Substitutions in a minibinder against lipoyl(octanoyl) transferase

A histidine on a β-strand of lipoyl(octanoyl) transferase from Myxococcales sits at the center of the site examined here, flanked by a helix and arginine-bearing loops.

Target: MVSTPDPLQAVWLGRRAFAPLSERQLVWREAMLRGEADEVVWLVEHPPTITKGRRADGGDLLWTADQLARRGVSVVEAPRGGELTLHAPGQLVAYPLVRIGRQVREYVVQLADTAIEVFADLGVPDLRYDSAHPGVWRGHAKFASLGIHVSRGIAVHGIALNIAVDPSLFGALVSCGTPHAKMRSASQELDVTPPLADVARAFAVAFARRRGRPLAWSEELPNRS

Starting 94-residue binder: NLVSIDKIIVSTDDSPSVLEFPSGTTKTTKEILKIAKDMGEELKAKKLKYPIRFPNPSKAISLEPDGDDIDLYFGDLPDGFDLNDFFDEFFDDN

This is the structural model for those sequences.
Amino acid sequence: MVSTPDPLQAVWLGRRAFAPLSERQLVWREAMLRGEADEVVWLVEHPPTITKGRRADGGDLLWTADQLARRGVSVVEAPRGGELTLHAPGQLVAYPLVRIGRQVREYVVQLADTAIEVFADLGVPDLRYDSAHPGVWRGHAKFASLGIHVSRGIAVHGIALNIAVDPSLFGALVSCGTPHAKMRSASQELDVTPPLADVARAFAVAFARRRGRPLAWSEELPNRS
Amino acid sequence: NLVSIDKIIVSTDDSPSVLEFPSGTTKTTKEILKIAKDMGEELKAKKLKYPIRFPNPSKAISLEPDGDDIDLYFGDLPDGFDLNDFFDEFFDDN
């Protein structure tokens, strides 16, 4: 007799502020460790946000505080290390809060291959995972960024896919001839992109399949919005 | 495949062990990992609690043992740092 695995819950959250959702992930992991919560994939977009590591001196940040404010870009310290990272509307962010034990390589590959499949299905083929510059690339163009934290066998954070990001925002980071100019969005390759919620569902389907789990899909949109 | 590196830190509960390099130093991922592993084994021999961390103030990867589990963090990694070499060293028996 072969039993069916329990479904993997995936939730489209709509647009959410970065810092509270980052904190919510840590709380959720602790609840999972206590047996009080189950695995979940949160799918989200963020308002324009630049995250910076605790030791970043800001030298890679090209726009002034006034320019950032006029564009509605928040600057937030990352709770752990890391360099400057841009989040913005039209970037699909997937936060799988899942048990991976010590299978970290396999998990990173699952995230990257899921993103590659989603982009290919949208009409952006020939992307590759690059272990020497973790992310999803075509040539020198970066379409997705990876960052994870695994503690006690449970992953948080995940992967961000540039689906319909305003490309002018890519200029806020690192100007002096460095590779941030290589960021690219699917919308720069396509005439029309689907709603981000549809891309989120496609990501969840492909990811759950790679996890060997049936998908349970839901939405938890912000109340007033 | 060369990583610009200014230091390697292998942390304990009490204090880190730090090896600093001259400005402009480059090393391969495998060279960095061998140095960090040797530093970590020396700390084990001294019976210290010994996370192994590879902090870079600009970019960070952190790996700590936690019993049979791990505590791993990474975001953007330094140019040239190869995650496959990292996984080969710490997660796969070759």
């Amino acid at each position: 007799m072969v039993s069916t695995p329990d479904p993997l819950q995936a939730v489209w959250l709509g647009r959410r502020a970065f810092a509270p959702l980052s904190e919510r992930q840590l709380v959720w992991r602790e609840a999972m460790l206590r047996g009080e919560a189950d695995e979940v994939v949160w799918l989200v977009e963020h308002p324009p946000t630049i995250t910076k590591g605790r030791r970043a001196d800001g030298g890679d940040l090209l726009w002034t505080a006034d320019q950032l404010a006029r564009r509605g870009v928040s600057v937030v310290e990352a709770p752990r290390g890391g360099e400057l990272t841009l989040h913005a509307p039209g970037q699909l962010v997937a936060y799988p809060l899942v048990r991976i034990g010590r299978q970290v390589r396999e998990y990173v590959v699952q995230l990257a291959d899921t993103a590659i499949e989603v982009f290919a299905d949208l009409g952006v083929p020939d992307l590759r995972y690059d272990s020497a510059h973790p992310g999803v690339w075509r040539g020198h163009a970066k379409f997705a960024s990876l960052g994870i934290h695994v503690s006690r066998g449970i992953a948080v954070h995940g992967i961000a896919l540039n689906i319909a990001v305003d490309p002018s925002l890519f200029g806020a980071l690192v100007s002096c001839g460095t590779p941030h100019a290589k960021m690219r969005s699917a919308s720069q390759e396509l005439d029309v992109t689907p709603p981000l919620a549809d891309v989120a569902r496609a990501f969840a389907v492909a990811f759950a399949r790679r996890r060997g789990r049936p998908l349970a899909w839901s939405e938890e949109l912000p109340n007033r919005s | 495949n060369l990583v610009s590196i200014d230091k390697i830190i292998v942390s304990t509960d009490d204090s880190p062990s730090v090896l600093e390099f001259p400005s402009g130093t480059t090393k391969t991922t495998k060279e960095i990992l061998k140095i960090a592993k040797d530093m970590g084994e020396e700390l084990k021999a001294k019976k210290l609690k010994y996370p192994i961390r590879f902090p870079n103030p600009s970019k960070a990867i952190s790996l700590e043992p936690d019993g049979d589990d791990i505590d791993l963090y990474f975001g953007d990694l330094p140019d040239g740092f190869d995650l496959n070499d990292f996984f080969d060293e710490f997660f796969d028996d070759n």

All structures and effects on binding come from computer modelling rather than measurement. In the starting complex, the binder's fifth strand pairs with the target strand carrying H149, and its second helix lies against target V104 and R105. Each mutant is made from, and compared with, the parent, meaning the best design so far.

(1) Y73F with F91L is expected to enhance affinity. Binder F73 keeps the ring contacts with target R80, G81 and H149 but loses the hydrogen bond to the G81 backbone, while the smaller L91 still covers target V104. Binder G80 gains a backbone hydrogen bond with target A132. Neither substitution can be credited alone, and both pass into the new parent.

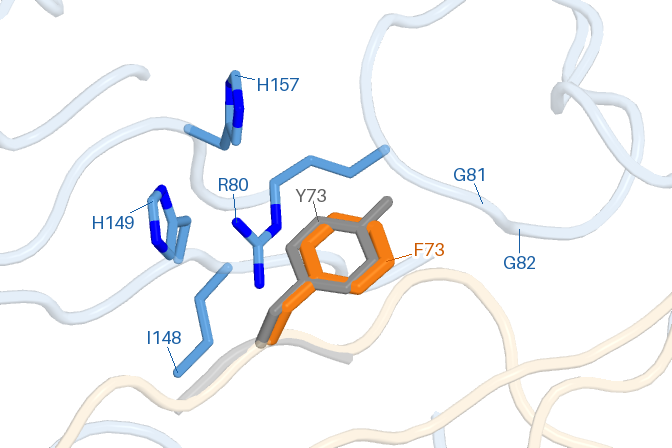
Y73F near target R80, G81 and H149, with the old side chain gray, the new one orange and target residues blue. Here and below, any dashes link polar atoms that lie close in one sampled model; a bond that most other predictions lack is treated as absent in the text.

(2) K27L gives a poorer predicted binder. Neither side chain at this loop position makes lasting contact with the target, so the effect is presumably indirect. Binder D71 loses its salt bridge to target R80, and the bond to target A132 also disappears. K27 is retained.

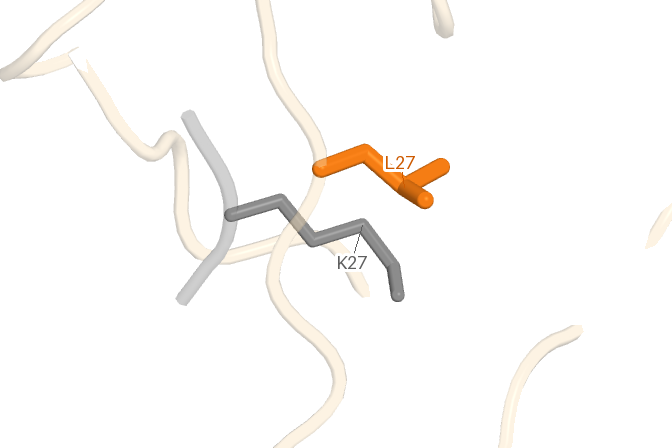
K27L, with no target residue close enough to draw.

(3) P16S is computed to be strongly unfavorable. The proline has no stable contact with the target, yet the mutant cannot be placed reliably. Its rigidity may help organize a binder loop, although the contacts offer no explanation. P16 stays.

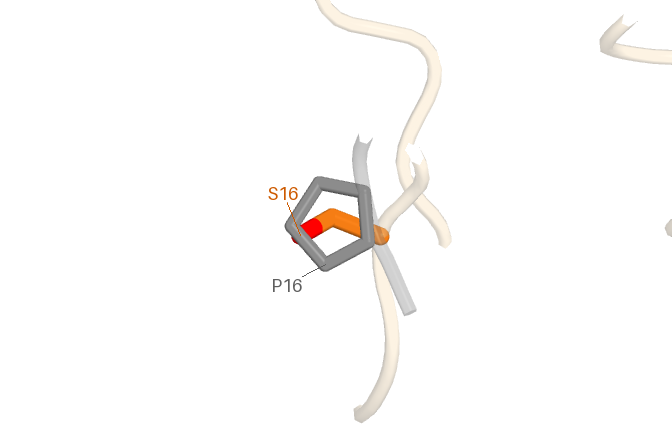
P16S, with no target residue in range.

(4) The K59Y mutant is predicted to bind more weakly. The lysine, on the binder's fourth strand, rests against target C176, whereas the tyrosine finds no consistent partner. The bonds to target R80 and A132 lost in mutant 2 are lost here too, and the parent is unchanged.

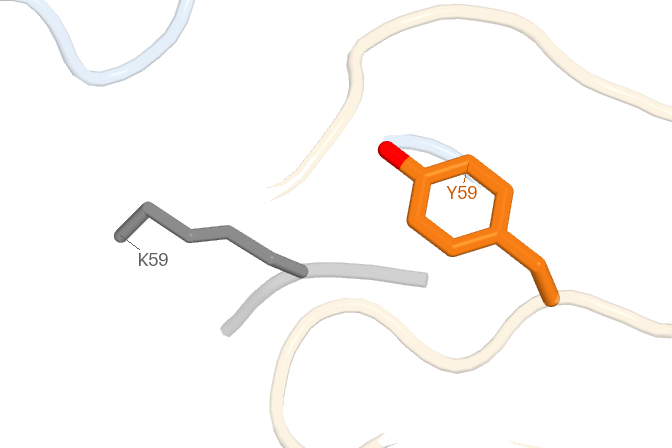
K59Y, with the old binder superposed on the new pose and no target residue near enough to show.

(5) P51L is expected to enhance affinity greatly. Neither residue makes sustained contact with the target, but new hydrogen bonds form from the backbones of binder S58, G75 and D76 to target D60, E83 and L146, respectively. Proline lacks an amide hydrogen and fits poorly in most strands, so leucine may regularize the third strand and seat the binder better. This mutant becomes the parent.

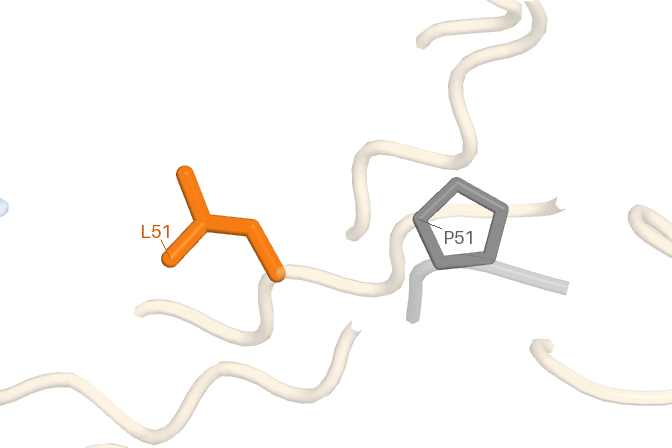
P51L, with the old binder overlaid on the new pose and no target residue in range.

(6) F87D yields a far poorer predicted binder. In the parent, the phenylalanine extends from the second helix onto target V104 and R105; with aspartate, no dependable complex emerges. Despite the nearby arginine, a short, charged side chain probably cannot replace this nonpolar cover. The substitution is dropped.

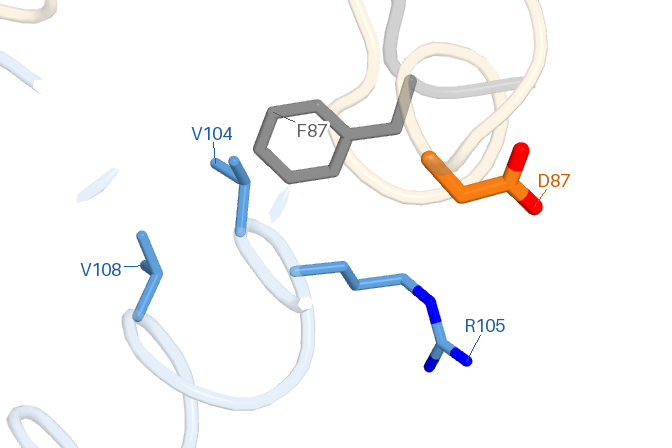
F87D beside target V104, R105 and V108.

(7) Together, A60E and F87L are computed to be favorable. Binder E60 keeps the alanine's backbone hydrogen bond to target E83, lies against target G82 and adds a salt bridge to target R55. L87 preserves the nonpolar contact with target V104 and R105. The new charge pair is a plausible source of the gain, but neither substitution is tested alone. Both are carried forward.

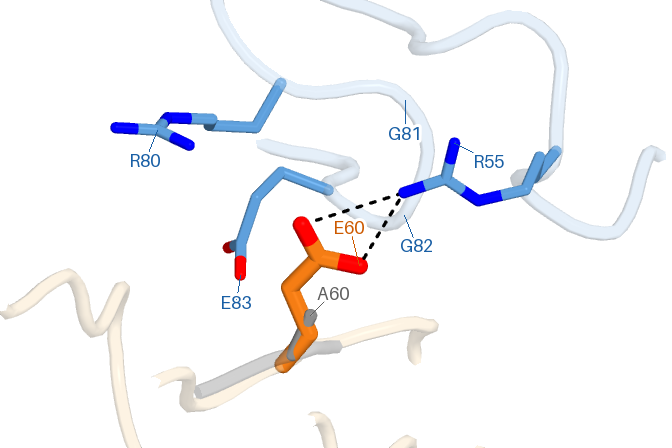
A60E among target R55, R80, G82 and E83.

(8) Combining K59D with L87W is expected to reduce affinity. In this parent, binder K59 forms a salt bridge with target E83 and hydrogen bonds to the backbone of target G82 and L84. Aspartate keeps none of these and may be repelled by E83. W87 still meets target V104 and R105, which makes the charge reversal the likelier, though unproven, cause. Neither is kept.

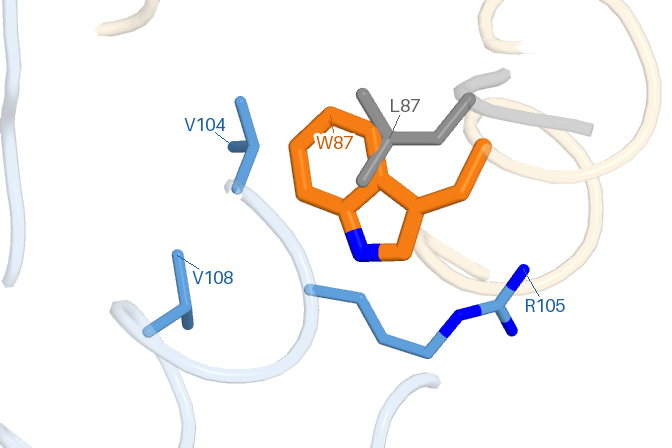
L87W next to target V104, R105 and V108.

(9) The reversion F73Y leaves predicted affinity essentially unchanged. Both rings contact target R80, E83, H149 and H157. The hydroxyl adds a hydrogen bond to E83, while binder L91 loses its backbone bond to target R102. Either aromatic residue appears to serve, and the parent keeps F73.

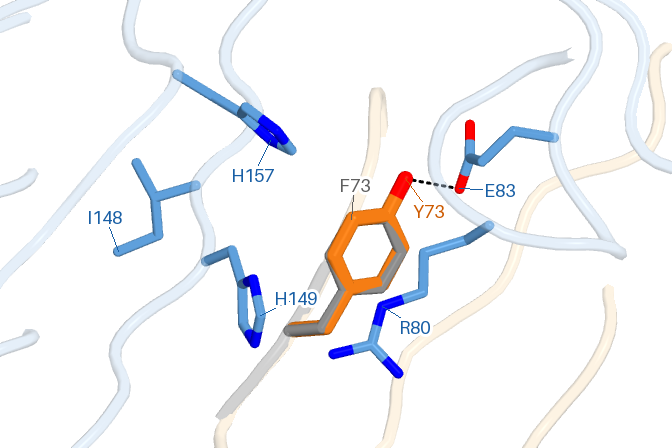
F73Y amid target R80, E83, H149 and H157.

(10) With G75N and L77R, the binder is predicted to bind much more weakly. N75, like the glycine, only grazes target E83, L146 and G147, and R77 contacts target P134 as the leucine does. Farther away, binder R53, P57 and S58 lose contacts. Asparagine may distort the loop, or arginine may be unwelcome near target K142, but the two effects cannot be separated. Both are discarded.

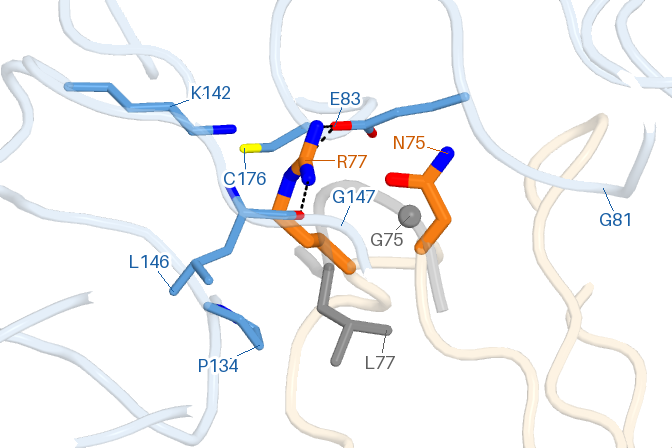
G75N and L77R near target E83, P134, K142, L146 and G147.

(11) N1T plus I70Y is computed to be about neutral. Binder residue 1 goes from brushing target A132 and H133 to having no regular partner. Y70 improves on the isoleucine's glancing contacts, lying against target R102, V104 and V150 and hydrogen bonding to the backbone of target G101. Contacts lost by binder P57, F73 and F74 may offset this, and the parent stands.

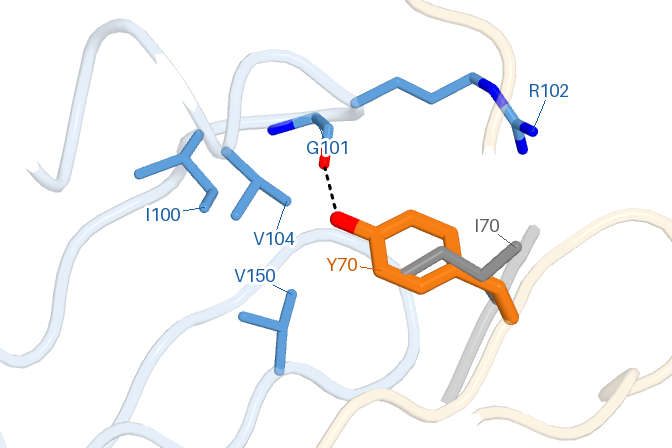
I70Y beside target G101, R102, V104 and V150.

(12) F81L is expected to reduce affinity sharply. The phenylalanine only skims target S131, A132 and P134, and the leucine only A132, a difference that seems too small to explain the result. Distant contacts with target R55 and A56 also disappear, so the ring may support the binder's own structure. F81 is retained.

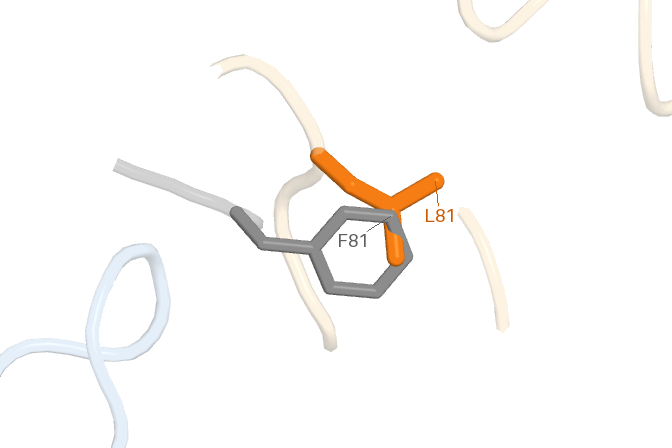
F81L, with no target residue close enough to show.

(13) L72K is computed to be highly unfavorable. The leucine, on the fifth strand, rests on target V104 while its backbone pairs with target V150. The mutant has no credible bound arrangement, probably because lysine would bury a charge in this nonpolar patch. L72 stays.

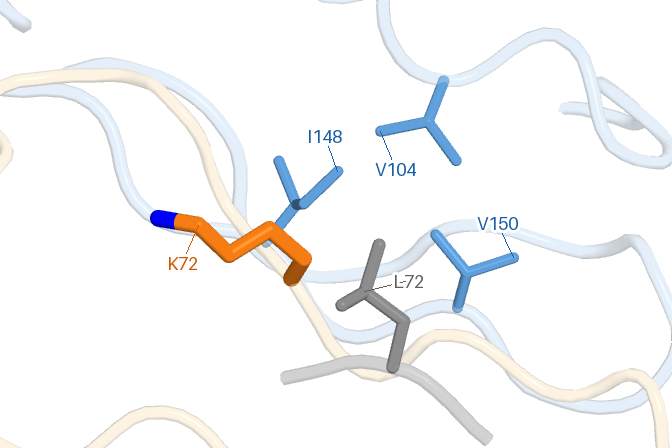
L72K near target V104, I148 and V150, with the mutant superposed on the parent's pose.

(14) The L83P mutant is a much poorer predicted binder. In the second helix, binder L83 contacts target V108 and forms a backbone hydrogen bond with target S131, whereas the proline mutant cannot be positioned with confidence. Proline offers less nonpolar reach and cannot donate a backbone hydrogen bond, and either defect could matter. It is not adopted.

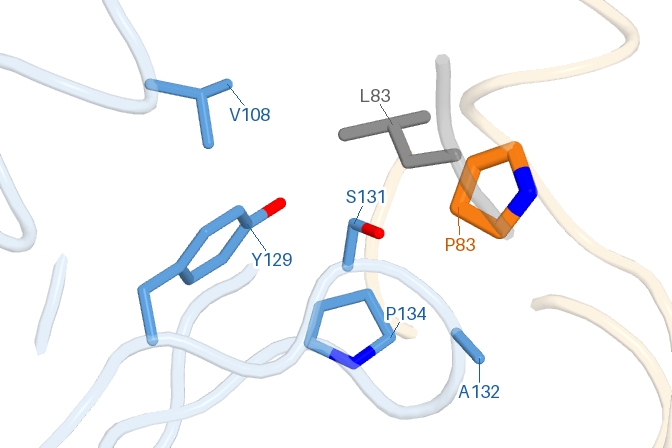
L83P near target V108, S131, A132 and P134.

(15) A binder carrying L83Q and L91V is predicted to bind far more weakly. Q83 loses the V108 contact and the S131 bond, and the binder shifts on the target. V91 still reaches target R102 and V104. Taken with mutant 14, this suggests a need for leucine's nonpolar bulk at position 83, although V91 may contribute. Both leucines remain.

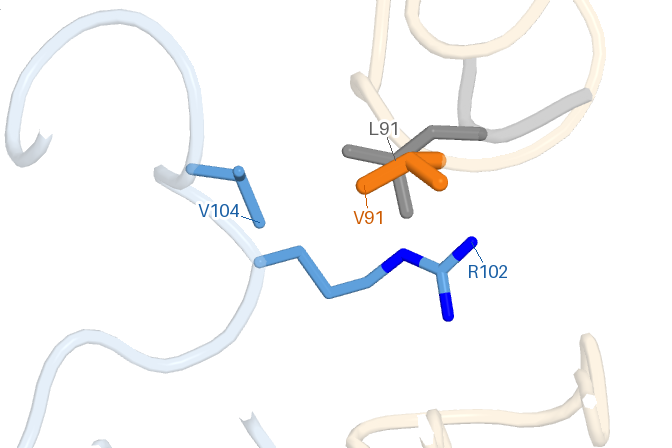
L91V beside target R102 and V104.

(16) S58D together with K59Y is expected to lower affinity substantially. Binder S58 hydrogen bonds to target D57, D60 and L84; aspartate forfeits these bonds and places a negative charge beside D60. Y59 keeps the backbone pairing with target G82 but loses the salt bridge to target E83. Both changes plausibly hurt, and neither is kept.

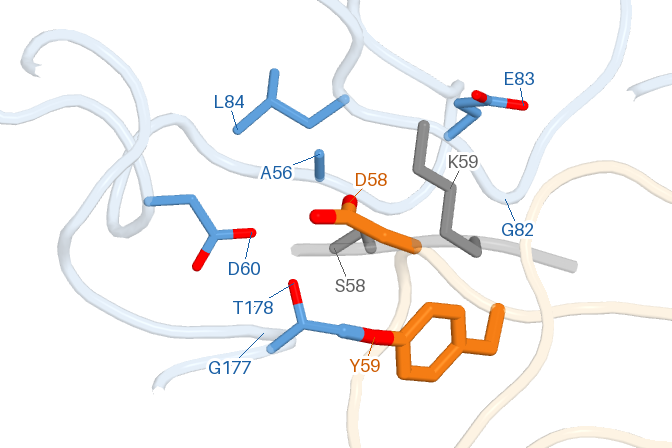
S58D and K59Y among target A56, D60, G82, E83 and L84.

The best design overall is mutant 7, which carries P51L, A60E, Y73F, F87L and F91L and is predicted to bind far more tightly than the starting binder, with a confidently modelled interface.

Final sequence: NLVSIDKIIVSTDDSPSVLEFPSGTTKTTKEILKIAKDMGEELKAKKLKYLIRFPNPSKEISLEPDGDDIDLFFGDLPDGFDLNDFLDEFLDDN

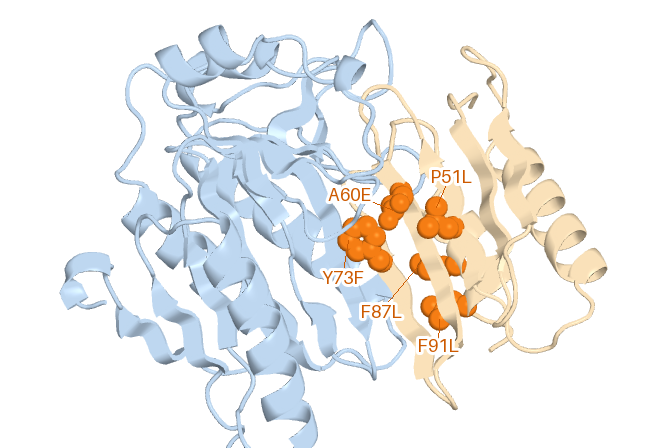
The final complex, with the target pale blue, the binder pale orange and side chains that differ from the start as orange spheres.

The predictions favor a binder that pairs its backbone with target I148 and V150 and covers target V104 and V108 with nonpolar side chains, here L72, F74, L83, L87 and L91. Binder position 73 takes either phenylalanine or tyrosine against target R80 and H149. Around this core, the favored design matches the target's charges: binder K59 with E83, E60 with R55, D71 with R80, D76 with K142, and D88 and D92 with R105. A small hydrogen-bonding residue at binder position 58 suits target D60.

The predictions disfavor charge at binder positions 72 and 87, proline and probably glutamine at 83, tyrosine at 59, and probably acidic residues at 58 and 59. Among positions with little or no target contact, they favor keeping P16, K27 and F81, and placing leucine rather than proline at 51.